Researcher: The target is the hypervirulence associated protein TUDOR domain-containing protein from Nocardia.

Target sequence: MGEVFAVGDRIEWWSDIDGGPAEPGDPGAKKHTGTVASVHRNPNDDRQVVAYLVTSRSGVAGTYTTTVRPDLHRPTAATS

Starting nanobody: QVQLQESGGGLVQPGGSLRLSCAASGRIFRILEMSWFRQAPGKEREFVAVAVRYRGSTFYADSVQGRFTVSRDDAKNTVYLQMNSLKPEDTAVYYCAILALGEGGEPPEYWGQGTQVTVSA

Predicted structure:
């Protein structure tokens, strides 16, 4: 059970090239940050967040929207 | 350079079904996510469903959970949305979007032009 975020919160997480879980220092691991755009909860248990949609900025592409899973990506509050 | 074309929209009665398709063409490296969004008149575009590359996971907006099924065919770079038990509230322009790897490893997002779904008695 990790920290639960709300729309507008800035979060950070790490992923591999396929969007799966990764740890800092893993080969090919990338750190991401973004802003929670929506929160998707388990319809049978509204205390459980199953996914966030997160808007992230890219230096080349501008912005993009991606899926962050608490159970895989274990997002934390962004420090920067 | 990447183009998305939605198809399968139309007029259907409440309780009916439709299947939307979206084919991606052009120079495509690796598609991380294939998604559906919708926009009803006078409303903001809202998320409907996503099929992610990692382990083939899918996620749905609460309003469509249990009625809609998203799937992807990576050989055809195509995403589908099977919409069952349609309600008038599902009336909207449905857009597909993909998140694909781009230059520098930053994933650009591409959008289709939309297909109209109308659910009316």

Modeller: All structures and binding effects here are computed predictions, and none is measured.

Researcher: With the starting nanobody as the reference, what does V50H in CDR2 do?

Modeller: It is predicted to bind far worse. The binder's Val50 only grazes target Thr67, and with histidine the model finds no reliable placement for the nanobody. A larger, polar ring may fit poorly so close to the target's strand.

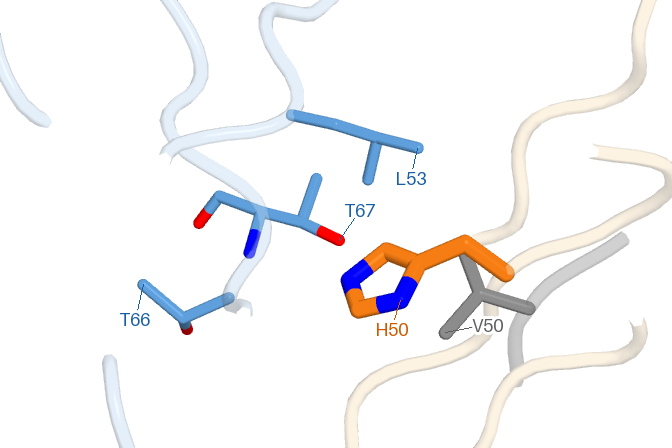
V50H is laid onto the reference pose near target Leu53, Thr66 and Thr67, with the old side chain gray, the new one orange and target residues blue. Here and below, any dashes link polar atoms that lie close in one sampled model; a bond that most other predictions lack is treated as absent in the text.

Researcher: What about E106I in CDR3?

Modeller: That swap is predicted to weaken binding. The binder's Glu106 hydrogen-bonds to target Ser58 and the backbone of Gly59 and Val60, and rests against Val60. The mutant's pose is uncertain, but isoleucine's side chain cannot form those bonds, which may explain the loss.

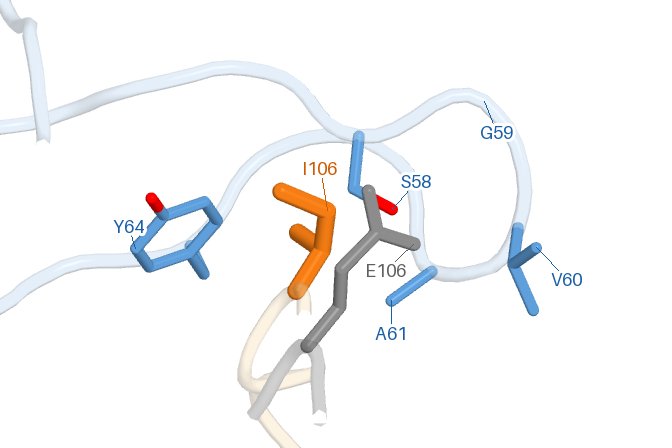
E106I is shown with target Ser58, Gly59 and Val60.

Researcher: And R53E/Y54K in CDR2?

Modeller: By the model, this mutant is much less likely to bind. In the reference, binder Arg53 forms a salt bridge with target Asp18, while binder Tyr54 lies against target Gly20, Pro21 and Leu72. No dependable pose emerges for the mutant. Charge repulsion and lost aromatic packing are both plausible, and the pair cannot separate them.

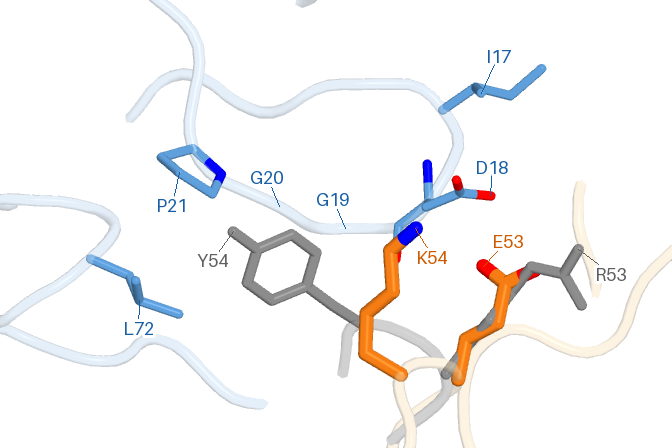
R53E/Y54K is laid onto the reference pose beside target Asp18, Gly20, Pro21 and Leu72.

Researcher: How does P107F in CDR3 fare?

Modeller: It is predicted to bind better and becomes the reference. Proline touches target Tyr64. Phenylalanine keeps that contact, reaches target Lys30 and His32, and hydrogen-bonds through its backbone to target Ser58. Elsewhere, binder Tyr54 gains packing and a backbone hydrogen bond with target Asp18. These additions may outweigh the loss of some packing on target Thr67 and of binder Glu106's bond to target Ser58.

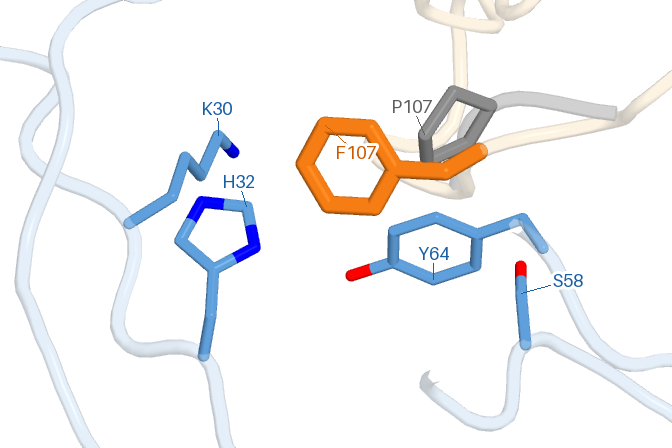
P107F is shown with target Lys30, His32, Ser58 and Tyr64.

Researcher: With Phe107 in place, what does Y54F do?

Modeller: The prediction is weaker binding. Both rings lie along target Asp18 to Pro21 and Leu72, and both residues make the backbone hydrogen bond with Asp18. The tyrosine hydroxyl seems to matter, though the contacts do not show why.

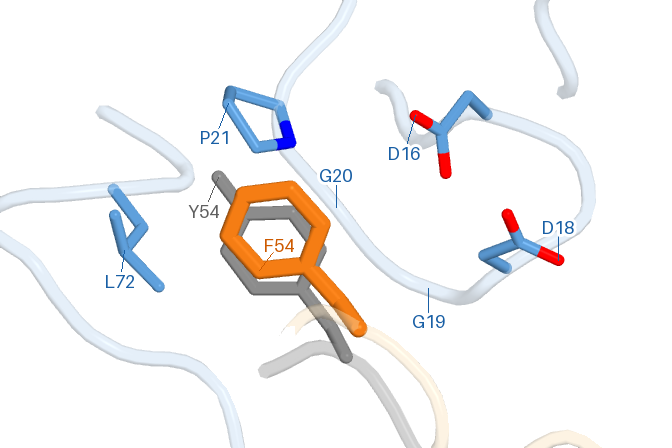
Y54F is shown against target Asp18, Gly19, Gly20, Pro21 and Leu72.

Researcher: What happens with L32A in CDR1?

Modeller: It is predicted to be deleterious. Alanine still touches target Asp18, as leucine does, but the nanobody shifts and its Glu109 loses a hydrogen bond to the backbone of target Thr65. Leucine's bulk may help set the docking angle, so that trimming one loop disturbs another.

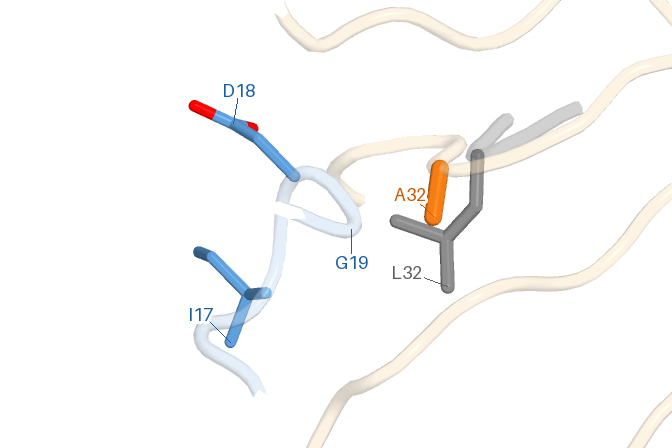
L32A is shown beside target Ile17, Asp18 and Gly19.

Researcher: And E33S/Y54W, across CDR1 and CDR2?

Modeller: Together they are predicted to weaken binding greatly. Binder Glu33 sits against target Thr66 and hydrogen-bonds to it, while binder Tyr54 covers the target loop around Gly20. The mutant cannot be placed with confidence. Serine may be too short or tryptophan too bulky, but neither can be singled out.

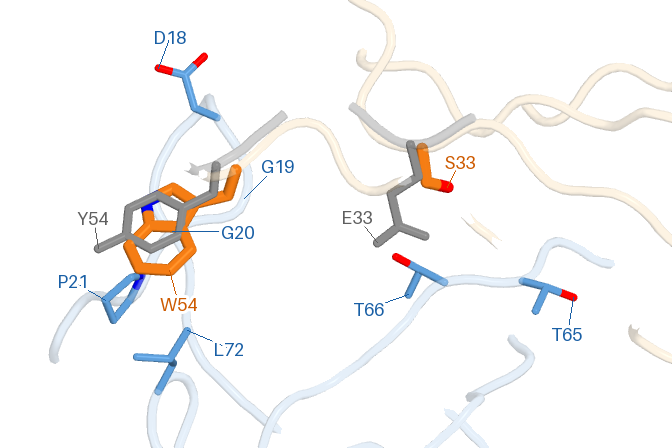
E33S/Y54W is shown with target Asp18 to Pro21, Thr66 and Leu72.

Researcher: What does F107Y give?

Modeller: This swap is predicted to be neutral, so the reference keeps Phe107. Tyrosine retains contact with target His32 and Tyr64, but lacks the packing on target Lys30 and the backbone bond to target Ser58. That suggests those lost interactions contribute little.

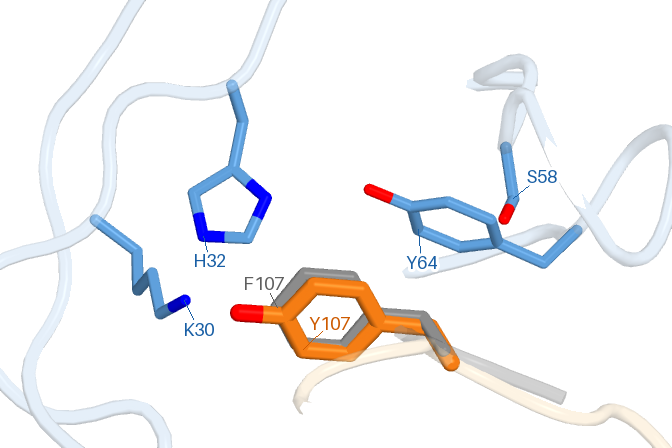
F107Y is shown with target Lys30, His32, Ser58 and Tyr64.

Researcher: How about E106S?

Modeller: The mutant is predicted to bind worse. In this reference, binder Glu106 only brushes target Ser58, and serine does the same, so the contacts leave the result unexplained. With isoleucine also disfavored here, glutamate's charge or reach may be useful.

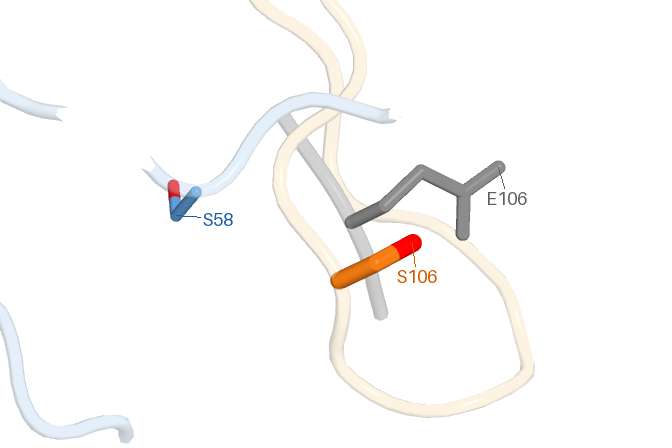
E106S is shown next to target Ser58.

Researcher: What is the effect of E33Y?

Modeller: Binding becomes much less likely, by the model. Glutamate offers a hydrogen bond and packing to target Thr66, whereas tyrosine yields no trustworthy pose. This single swap shows that binder position 33 is sensitive in itself, perhaps because a rigid ring cannot fit where a flexible carboxylate meets the target's threonines.

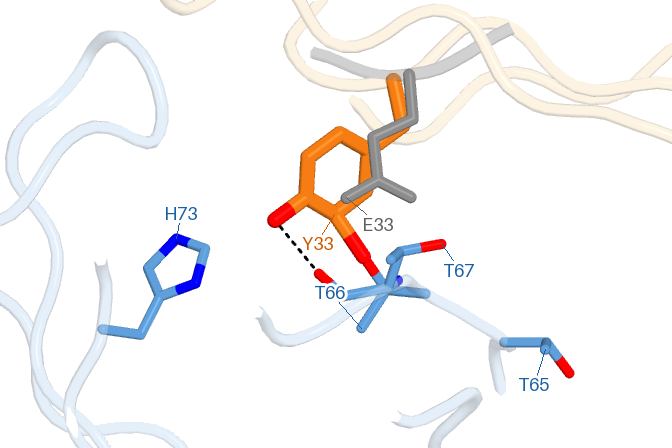
E33Y is shown with target Thr65, Thr66, Thr67 and His73.

Researcher: And R53N/Y54K?

Modeller: The pair is predicted to be strongly deleterious. It removes the arginine that pairs with target Asp18 and the ring that covers the adjoining loop, and the resulting pose is unreliable. Asparagine is uncharged, so a large loss does not require a repelling charge at binder position 53. Lys54, shared with R53E/Y54K, is a suspect but is not isolated.

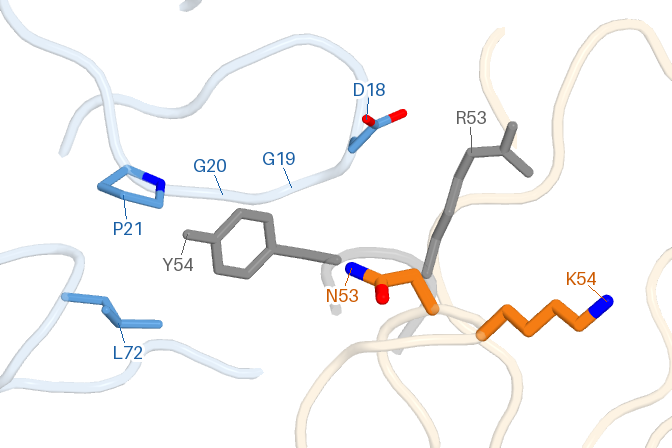
R53N/Y54K is laid onto the reference pose near target Asp18 to Pro21 and Leu72.

Researcher: What about V52F/P108Y, in CDR2 and CDR3?

Modeller: This pair is predicted to strengthen binding, and both swaps join Phe107 in the reference. Binder Val52 hardly reaches target Thr67, whereas phenylalanine packs against Thr67 and Arg69. Binder Pro108 has no consistent contact, whereas tyrosine meets target Val60. Binder Glu109 also gains a hydrogen bond to target Thr65. The rings plausibly fill unused space at the interface, though their separate contributions are unknown.

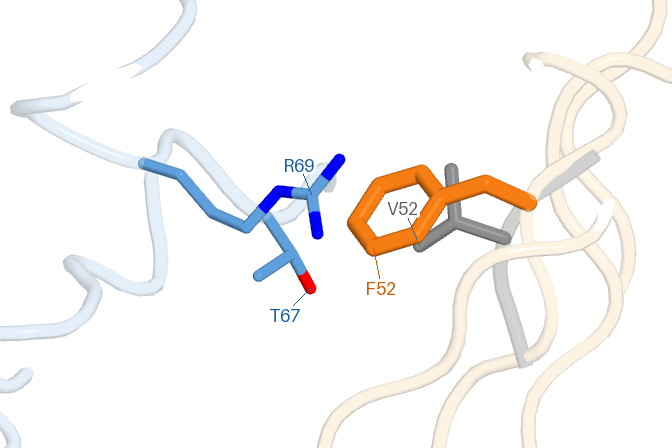
V52F is shown with target Thr67 and Arg69.

Researcher: On that reference, what does R53Q do?

Modeller: It is predicted to bind worse. Arginine lies against target Asp18 and forms a salt bridge, while glutamine scarcely reaches it. Neighboring binder Tyr54 also loses its backbone bond to Asp18. A neutral amide apparently replaces neither arginine's charge nor its contact surface.

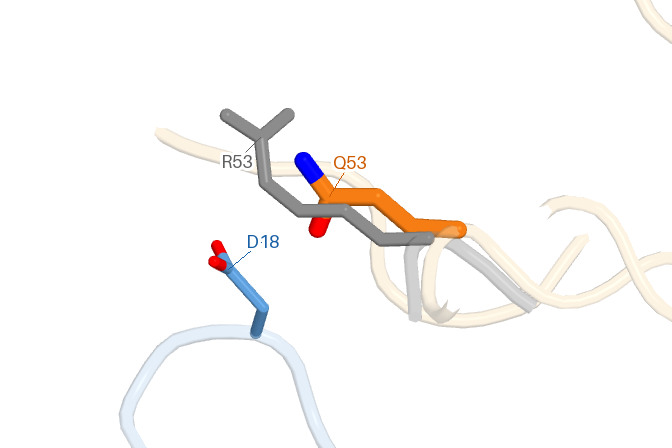
R53Q is shown beside target Asp18.

Researcher: And T58S in the binder's CDR2?

Modeller: Predicted binding is about unchanged, and the reference keeps threonine. Neither side chain makes a lasting contact with the target, which fits a methyl group being dispensable here.

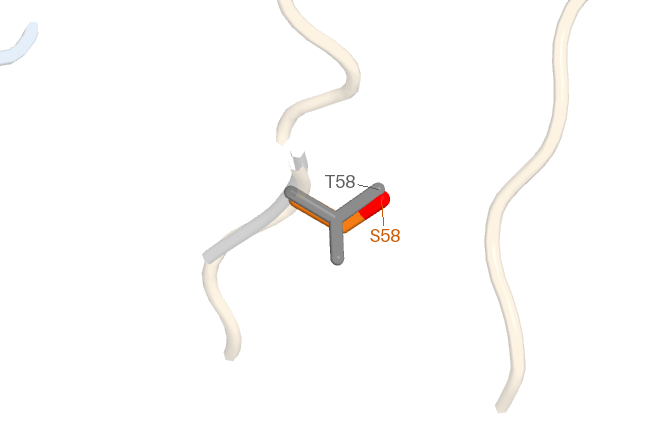
T58S is shown with no target residue close enough to draw.

Researcher: What does F107P do?

Modeller: It is predicted to be beneficial, so the reference returns to proline. Phenylalanine contacts target Lys30, His32 and Tyr64, with a backbone bond to Val60, while proline rests on target Ser58 and Tyr64. Binder Leu99 gains packing on target Thr66. However, binder Val50 loses contact with target Thr67, and binder Tyr54 and Glu109 lose hydrogen bonds to target Asp18 and Thr65, respectively.

Those contacts do not readily explain a gain. The opposite swap is favored before Phe52 and Tyr108 arrive, so the preference depends on context. Perhaps CDR3 benefits from a stiffening proline at 107 once the one at 108 is gone.

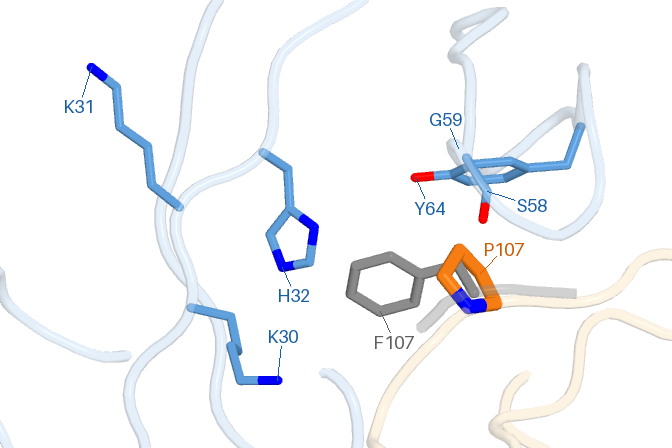
F107P is shown with target Lys30, His32, Ser58 and Tyr64.

Researcher: How does R53Y compare?

Modeller: It is predicted to be neutral, and Arg53 stays. Tyrosine gives up the salt bridge but still packs against target Asp18, while binder Arg30 loses contact with target Ile17. Set beside the glutamine result, this suggests that covering Asp18 may matter as much as pairing with its charge.

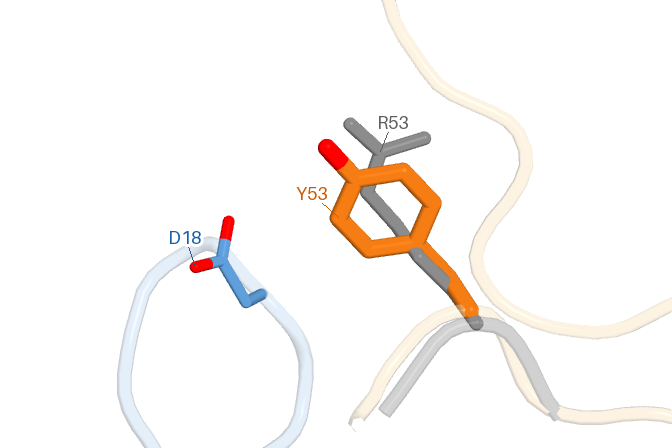
R53Y is shown beside target Asp18.

Researcher: What about F52A/Y54K?

Modeller: That mutant is predicted to bind far worse. Alanine loses phenylalanine's contacts with target Thr67 and Arg69. Lysine forms a salt bridge with target Asp16, but gives up tyrosine's packing across target Asp18 to Pro21 and Leu72. The new charge pair apparently cannot make up for removing both rings, though the cost of each swap is unresolved.

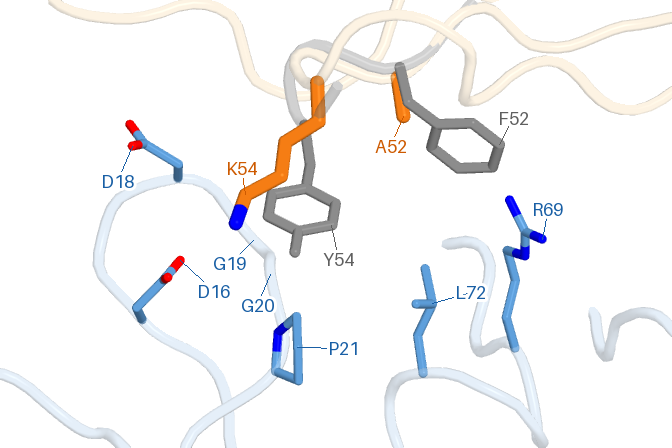
F52A/Y54K is shown with target Asp16, Asp18 to Pro21, Arg69 and Leu72.

Researcher: Which design comes out best overall?

Modeller: The starting nanobody with V52F/P108Y, position 107 having returned to proline. It is predicted to bind far better than the start, with moderate confidence in the modelled interface.

Final sequence: QVQLQESGGGLVQPGGSLRLSCAASGRIFRILEMSWFRQAPGKEREFVAVAFRYRGSTFYADSVQGRFTVSRDDAKNTVYLQMNSLKPEDTAVYYCAILALGEGGEPYEYWGQGTQVTVSA

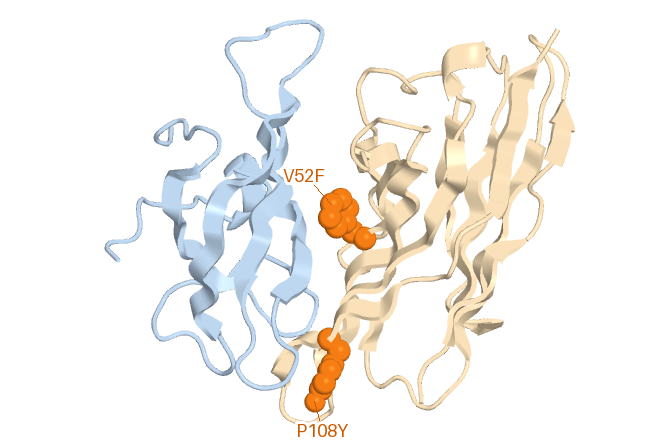
The final complex has the target in pale blue and the binder in pale orange, with the V52F and P108Y side chains as orange spheres.

Researcher: What does this target want from a binder?

Modeller: The predictions favor covering the target loop from Ile17 to Pro21. That means tyrosine at binder position 54, leucine at 32, and a large residue at 53, either arginine or tyrosine, against target Asp18. Binder Arg30 and Leu101 also touch this loop, though no swap tests them.

Along the target's strands, they favor binder Glu33 hydrogen-bonding to Thr66 and Thr67. They also favor two aromatics, assessed together: binder Phe52 on target Thr67 and Arg69, and binder Tyr108 on the target's loop residues Val60 and Ala61. Alongside those rings, proline is preferred at binder position 107, against target Tyr64. Glutamate fares best of the residues tried at 106.

In the binder, the predictions disfavor histidine at 50, tyrosine at 33, alanine at 32 and glutamine at 53. Every mutant that replaces Tyr54 is predicted to bind worse, even when only its hydroxyl is removed.